The surface this nanobody covers on its target, a cytochrome c7-like domain-containing protein from an Acidobacteriota bacterium, is made of helical segments and neighbouring loops, with hydrophobic side chains lying among charged ones.

Target sequence: MLRQQHNLGYGLALAATSVLLWGLLKGRGPNYDPAAQSGPQEPGATSGVFTPAHPSLADAWRDFFNRRPAPEQPIAYTHKVHLVKVGMHCTDCHVGADTGPDARIPGVKVCMTCHQVIATDKPEIKKLAAYLQRGEEIPWQRVYGFTALAHLKFNHAPHIRASVDCKVCHGDMTQVTVAARSVDITMGFCIDCHKAKNASIDCTVCHF

Starting binder sequence: EVQLVESGGGLVQAGGSLRLSCVASGITSPGSIMAWYRQPPGNERDWVATILRRSTLYADSVKGRFTVSRDNAKNTLYLQMNSLEPEDTATYYCWDNRYDIWGQGTLVTVSS

Predicted starting complex, target first:
């Protein structure tokens, strides 16, 4: 009596396992490329089990379910304070976006041009001063980027010339303390905006 | 190529005034963060003043005596130095954040 129930149980369990594995494999079939749709590119991004953008299986599962943790930054920089209270603009710190492909992450010298006299008693500013004194740059965790496997020819400058607001791709930083990835810049994200703007969707405009 | 060229340095007696200029060629970025630094003879380069879009900041040693200003139409940064003291003797450099570049410097000598 129990043998027949166990055999039925094994049959159902094996079938459910096979369907789950098949569904996972089918979801990543030849005409579907999840790596092109996701992931930070450079420092701290390594090849994962399922994609280059996920260094571990746990990270792949968190990204799949949109449960990606905010990065722990060496300095708790607050965009909200600098944008709202101080009235700075994005390109006051993130230079190079209007002339080339990249927007730079500001060096510690930029921070210390003001923080030599502002908030000098704060623990985070003391950390900045220590980086400057040692001649070291802040080891920021990247929150946006593209994997090298995407072969993208992304360039900020044409988007700036087209008056695309930074928040379209990066979210509203006026509400943000520590930066985190708030917009998923997938291939579909690029295509949808380009179609809406009557911009090119030719593969070779974006890929090499 | 973007270049910064400082001028206006020279010899001045204590209590005197000088106005330094930093002319930027090839820069078209209004609102860039710019700064003045100085290097006293035989010493490290020290921060003097910073100009932002809406505010200016000064080192305690120069506050009330020095004024930084900018003319974006001329791509020129200025440093008005009043009530000069012998310890203000240094080579003065301008710095531009956008390109992370320095000028060649202009020497200021304050005699007692």

All structures and changes in binding described here come from computation, not measurement.

At the start, binder Trp47, Thr50, Leu57 and Trp95 cover the target stretch from Lys109 to Ile118. Binder Arg53 meets target His89, Asn97 hydrogen-bonds to the backbone of target Asp92, and Arg98 and Asp100 form salt bridges with target Asp98 and Lys109, respectively. Each trial modifies the incumbent, the best binder so far.

## Trial 1: Positions 50 and 52

Between the incumbent and a variant with Thr50→Leu and Leu52→Met in CDR2, the better predicted binder is the incumbent. Leu50 rests against target Thr113 and Cys114, but lacks threonine's hydroxyl and loses the hydrogen bond to the Thr113 backbone. Met52 gives up target Met88 and Cys114 and only grazes Val86. Either loss could be responsible.

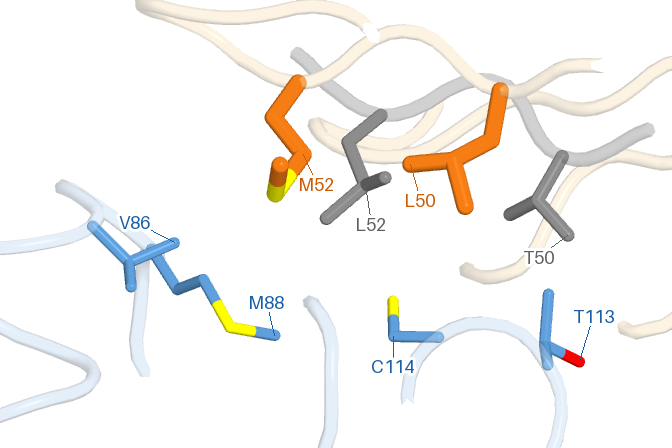
Thr50→Leu and Leu52→Met, with old side chains gray, new ones orange, and target Val86, Met88, Thr113 and Cys114 blue. Dashes in these pictures mark polar contacts in a single prediction; a bond that most other predictions lack is treated as absent in the text.

## Trial 2: Position 58

With Tyr58→Phe in CDR2, interaction with the target is predicted to be favoured. Both rings merely brush target Val117, and binder Arg98 loses contact with target Val95, so the contacts do not explain why removing the hydroxyl helps. Phe58 is carried forward.

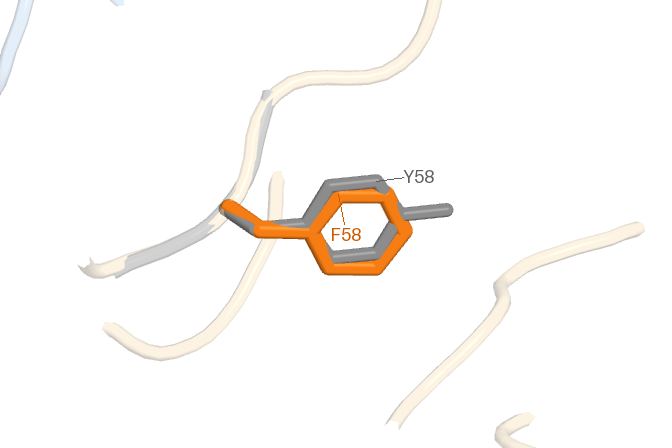
Tyr58→Phe, with no target residue near enough to draw.

## Trial 3: Positions 57 and 97

Applying Leu57→Ala in CDR2 and Asn97→Leu in CDR3 yields a far looser predicted binder. In the incumbent, Leu57 lies against target Cys114 and Ile118, while Asn97 bonds to the backbone of target Asp92. Alanine removes bulk and leucine removes a polar amide, but the variant cannot be placed reliably, so its contacts are unknown.

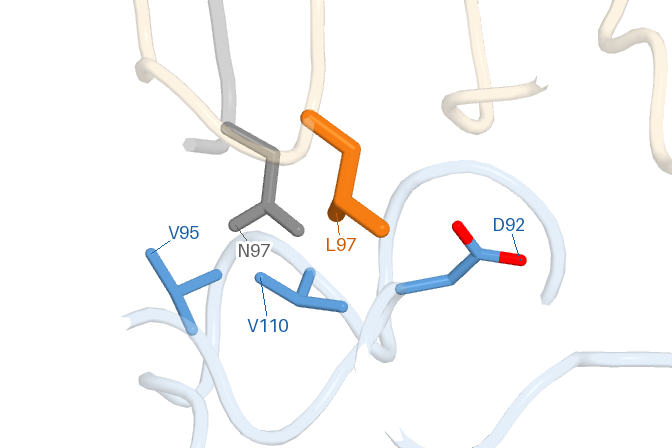
Asn97→Leu with target Asp92, Val95 and Val110.

## Trial 4: Position 29

Modelled with the target, the CDR1 variant Ser29→Ile appears to be a much weaker binder. Neither side chain keeps a contact with the target, but nearby binder Ser32 loses a hydrogen bond to target Asp92. The effect may be indirect, through the shape of the loop in this particular sequence.

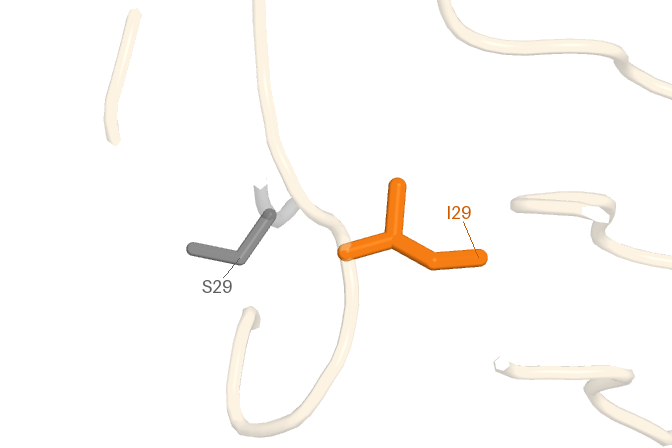
Ser29→Ile, with the old binder superimposed on the new pose.

## Trial 5: Positions 53, 59 and 97

After Arg53→Asn, Ala59→Val and Asn97→Gln, predicted binding is greatly reduced. Binder Arg53 has a hydrogen bond to target His89 and a salt bridge to target Asp92, whereas the shorter, neutral Asn53 bonds only to the backbone of target Gly87. Gln97 preserves asparagine's contacts, and position 59 has no lasting contact in either form. Suspicion falls on position 53, though this trial does not isolate it.

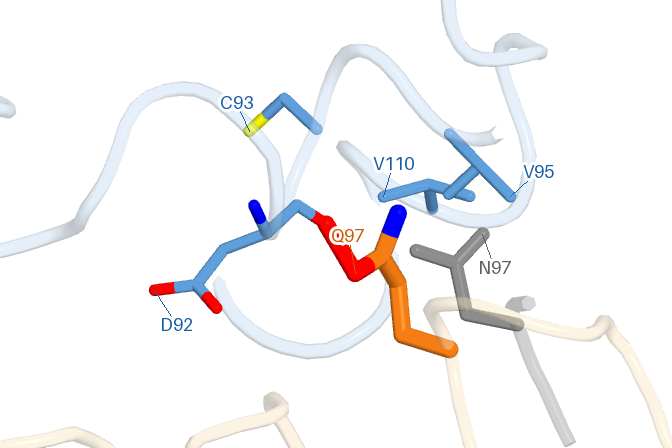
Asn97→Gln with target Asp92, Cys93, Val95 and Val110.

## Trial 6: Position 53

Arg53→Lys alone is expected to be highly detrimental to binding. Lysine keeps the positive charge, yet holds neither target His89 nor Asp92. The site probably needs the reach and flat, hydrogen-bonding guanidinium group of arginine, a reminder that equal charge does not make residues interchangeable.

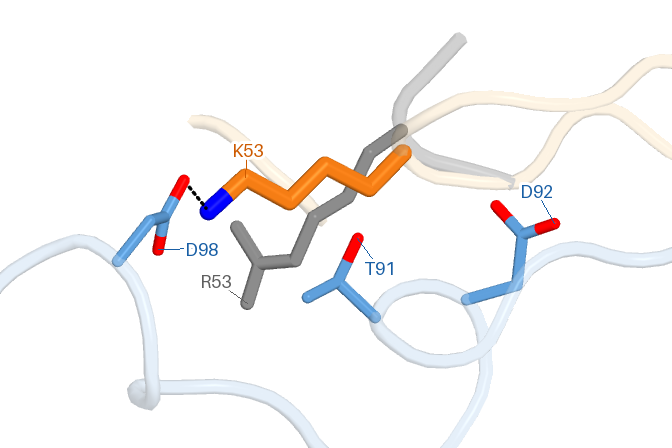
Arg53→Lys with target Thr91, Asp92 and Asp98, the old binder overlaid on the new pose.

## Trial 7: Positions 32 and 99

Against a variant with Ser32→Asp in CDR1 and Tyr99→Gln in CDR3, the incumbent is by far the better predicted binder. Asp32 touches target Val95 instead of bonding to target Asp92, perhaps because the carboxylates repel. Gln99 loses tyrosine's faint contact with target Arg104. The binder also shifts, gaining some packing but breaking the hydrogen bonds from its Thr50 and Arg53.

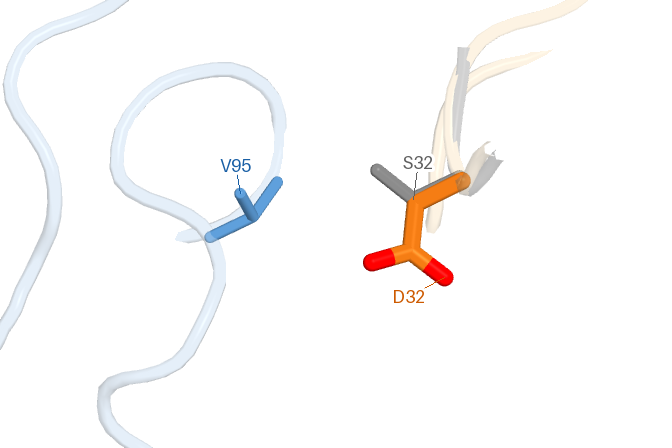
Ser32→Asp with target Val95, the old binder overlaid on the new pose.

## Trial 8: Positions 33 and 95

With Ile33→Tyr in CDR1 and Trp95→Tyr in CDR3, predicted binding is essentially unaffected. Where Ile33 leans on target Asp92, Tyr33 bonds to its backbone and reaches target Val110. Tyr95 exchanges tryptophan's coverage of target Lys109, Val110 and Thr113 for a hydrogen bond and packing at Gln116. The binder sits differently, and gains may offset losses. The incumbent stays.

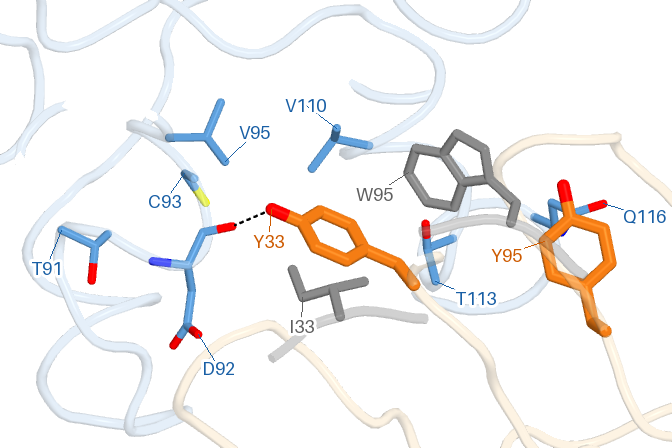
Ile33→Tyr and Trp95→Tyr amid target residues including Asp92, Val110, Thr113 and Gln116.

## Trial 9: Positions 30 and 54

Pro30→Ser in CDR1 with Arg54→Ala in CDR2 yields a tighter predicted binder. Neither position steadily touches the target, before or after. However, binder Leu52 gains contact with target Met88 and Asp92, while binder Arg53 loses its hydrogen bond to target His89, suggesting that the loops settle differently. Both substitutions join the incumbent.

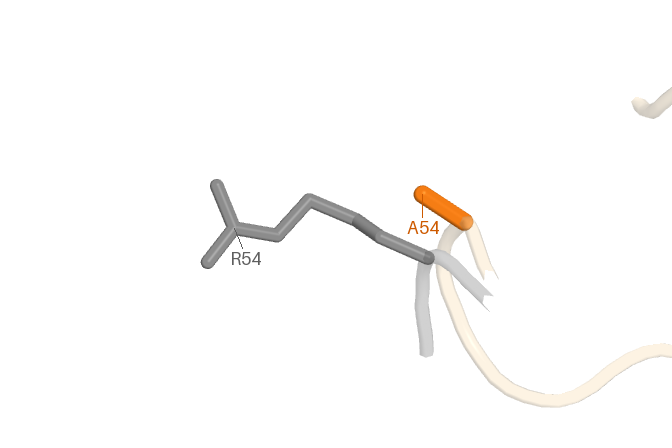
Arg54→Ala, with no target residue within drawing range.

## Trial 10: Positions 57 and 98

The modelled variant with Leu57→Ile and Arg98→Met seems a much weaker binder. Ile57, branched differently, keeps target Cys114 and Ile118 but loses Val117. In CDR3, neutral Met98 forfeits the salt bridge to target Asp98 and a backbone hydrogen bond to target Arg104, leaving only glancing contacts. Both substitutions may contribute.

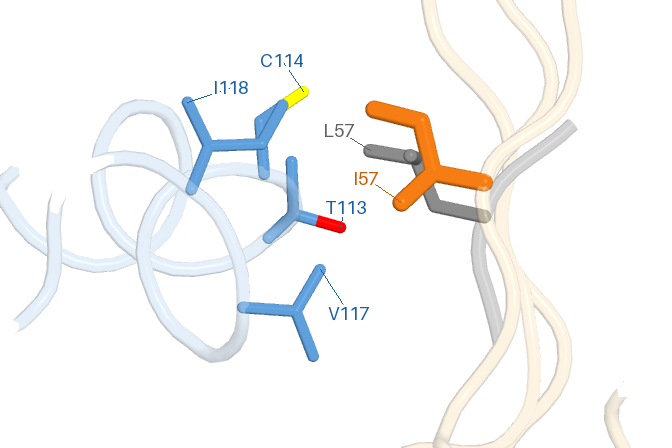
Leu57→Ile with target Thr113, Cys114, Val117 and Ile118.

## Trial 11: Position 98

After Arg98→Gln alone, computed binding is sharply reduced. The links to target Asp98 and Arg104 disappear, and nothing stable replaces them. Since neither polar glutamine nor hydrophobic methionine maintains those links, arginine's charge and length probably matter here.

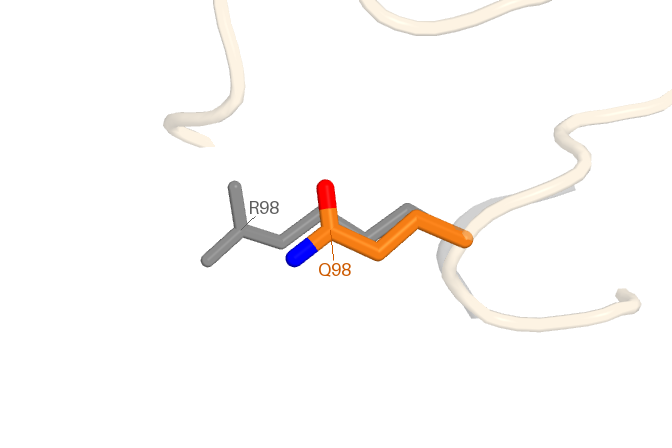
Arg98→Gln, with the old binder superimposed on the new pose.

## Trial 12: Positions 29, 33 and 55

Together, Ser29→Ile, Ile33→Leu and Ser55→Leu are expected to benefit binding. Positions 29 and 55 still make no persistent contact, and Leu33 skims target Asp92, Val110 and Thr113 much as isoleucine does, so the gain is unexplained. All three are carried forward. Ile29, very unfavourable alone in trial 4, shows how a substitution can fare differently in different company.

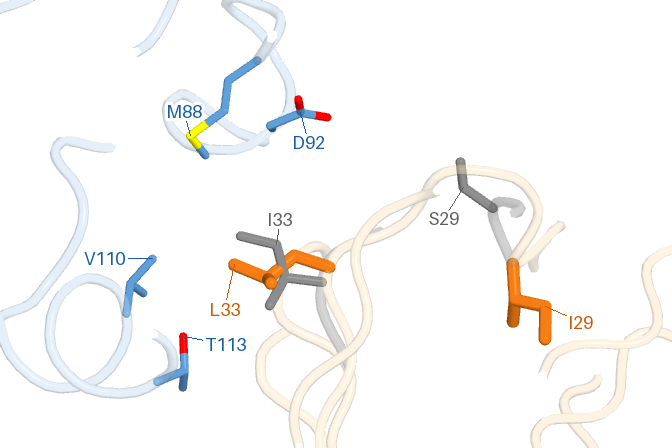
Ile33→Leu and Ser29→Ile with target Met88, Asp92, Val110 and Thr113.

## Trial 13: Position 50

Of the incumbent and its Thr50→Asn variant, the incumbent is predicted to bind better. Asn50 retains both the packing and the backbone hydrogen bond at target Thr113. However, binder Trp47 loses its hold on that residue, and binder Trp95 leaves target Val110. Compact threonine may fit better among these neighbours.

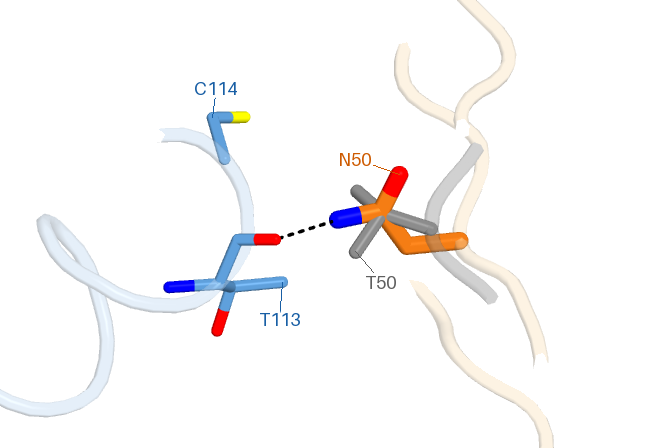
Thr50→Asn with target Thr113 and Cys114.

## Trial 14: Positions 31, 58 and 97

With Gly31→Leu, Phe58→Tyr and Asn97→Ile, interaction is predicted to be strongly disfavoured. Ile97 lies against target Val110 and Thr113, but its side chain cannot bond to the backbone of target Asp92. Leu31, like glycine, only grazes that aspartate, and Tyr58 drifts from target Val117. Binder Trp47 and Trp95 also lose contacts, so no single cause can be assigned.

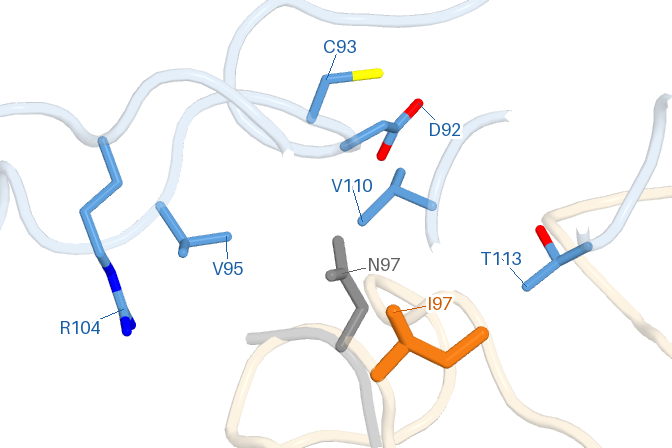
Asn97→Ile amid target residues including Asp92, Val110 and Thr113.

## Trial 15: Positions 29, 55 and 58

Applying Ile29→Ser, Leu55→Gly and Phe58→Tyr yields a far looser predicted binder. Direct contact at these positions remains minimal. Elsewhere, binder Trp47 loses target Thr113 and binder Leu52 loses target Asp92, hinting at altered loop geometry. The hydrogen bond from binder Arg53 to target His89 returns, but evidently does not compensate.

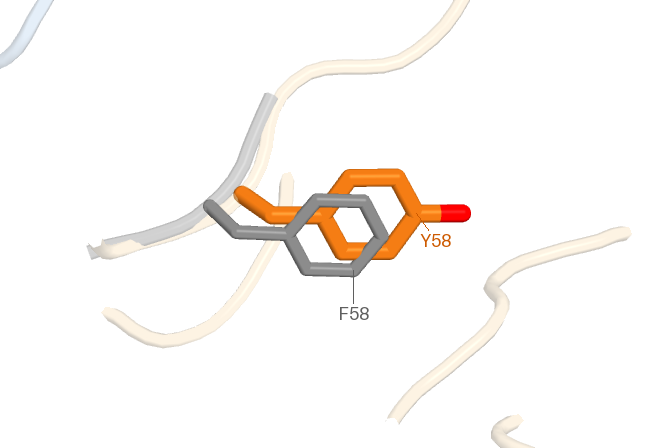
Phe58→Tyr, with no target residue close enough to show.

## Trial 16: Positions 33, 52 and 95

When modelled, the variant with Leu33→Ala, Leu52→Arg and Trp95→Arg appears a far weaker binder. Its placement is too uncertain to assign contacts. Plausibly, charged side chains suit neither Leu52's site beside target Met88 nor Trp95's beside target Lys109 and Val110, while Ala33 shrinks a residue already in weak contact.

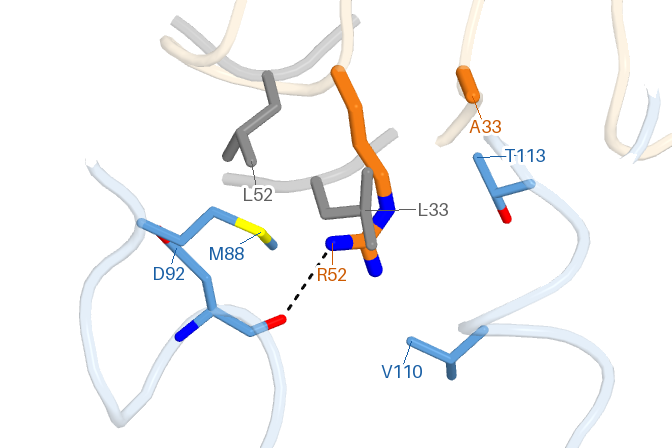
Leu52→Arg and Leu33→Ala with target Met88, Asp92, Val110 and Thr113.

## The resulting design

The best design overall comes from trial 12: EVQLVESGGGLVQAGGSLRLSCVASGITISGSLMAWYRQPPGNERDWVATILRALTLFADSVKGRFTVSRDNAKNTLYLQMNSLEPEDTATYYCWDNRYDIWGQGTLVTVSS

It carries Ser29→Ile, Pro30→Ser, Ile33→Leu, Arg54→Ala, Ser55→Leu and Tyr58→Phe. Its interface is modelled with confidence, and it is predicted to bind far better than the starting nanobody.

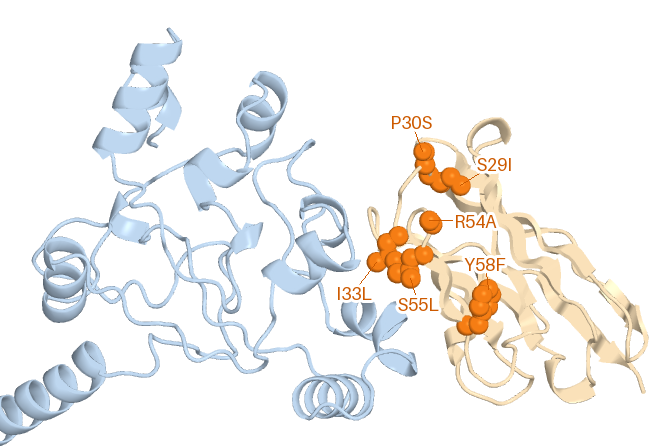
The final complex, with the target pale blue, the binder pale orange, and side chains that differ from the start as orange spheres.

Against this target, the predictions favour aromatic binder residues Trp47, Trp95 and Trp102 along the helical surface from target Lys109 to Val117, with hydrophobic Leu52 on target Met88 and Leu57 on target Cys114, Val117 and Ile118. They favour small polar side chains, binder Thr50 and Asn97, for hydrogen bonds to the target backbone. They also favour complementary charges, with binder Arg53, Arg98 and Asp100 facing target Asp92, Asp98 and Lys109, respectively. Binder Trp47, Asp100 and Trp102 are never varied, so their case rests on contacts alone.

The predictions argue against replacing either interface arginine, even with lysine at position 53. Less directly, they discourage hydrophobic residues at binder positions 50 and 97, an acid at 32, and positive charges at 52 and 95. The predicted gains come from CDR1 and CDR2 positions with little or no target contact, where each substitution is best judged in the context of the whole sequence.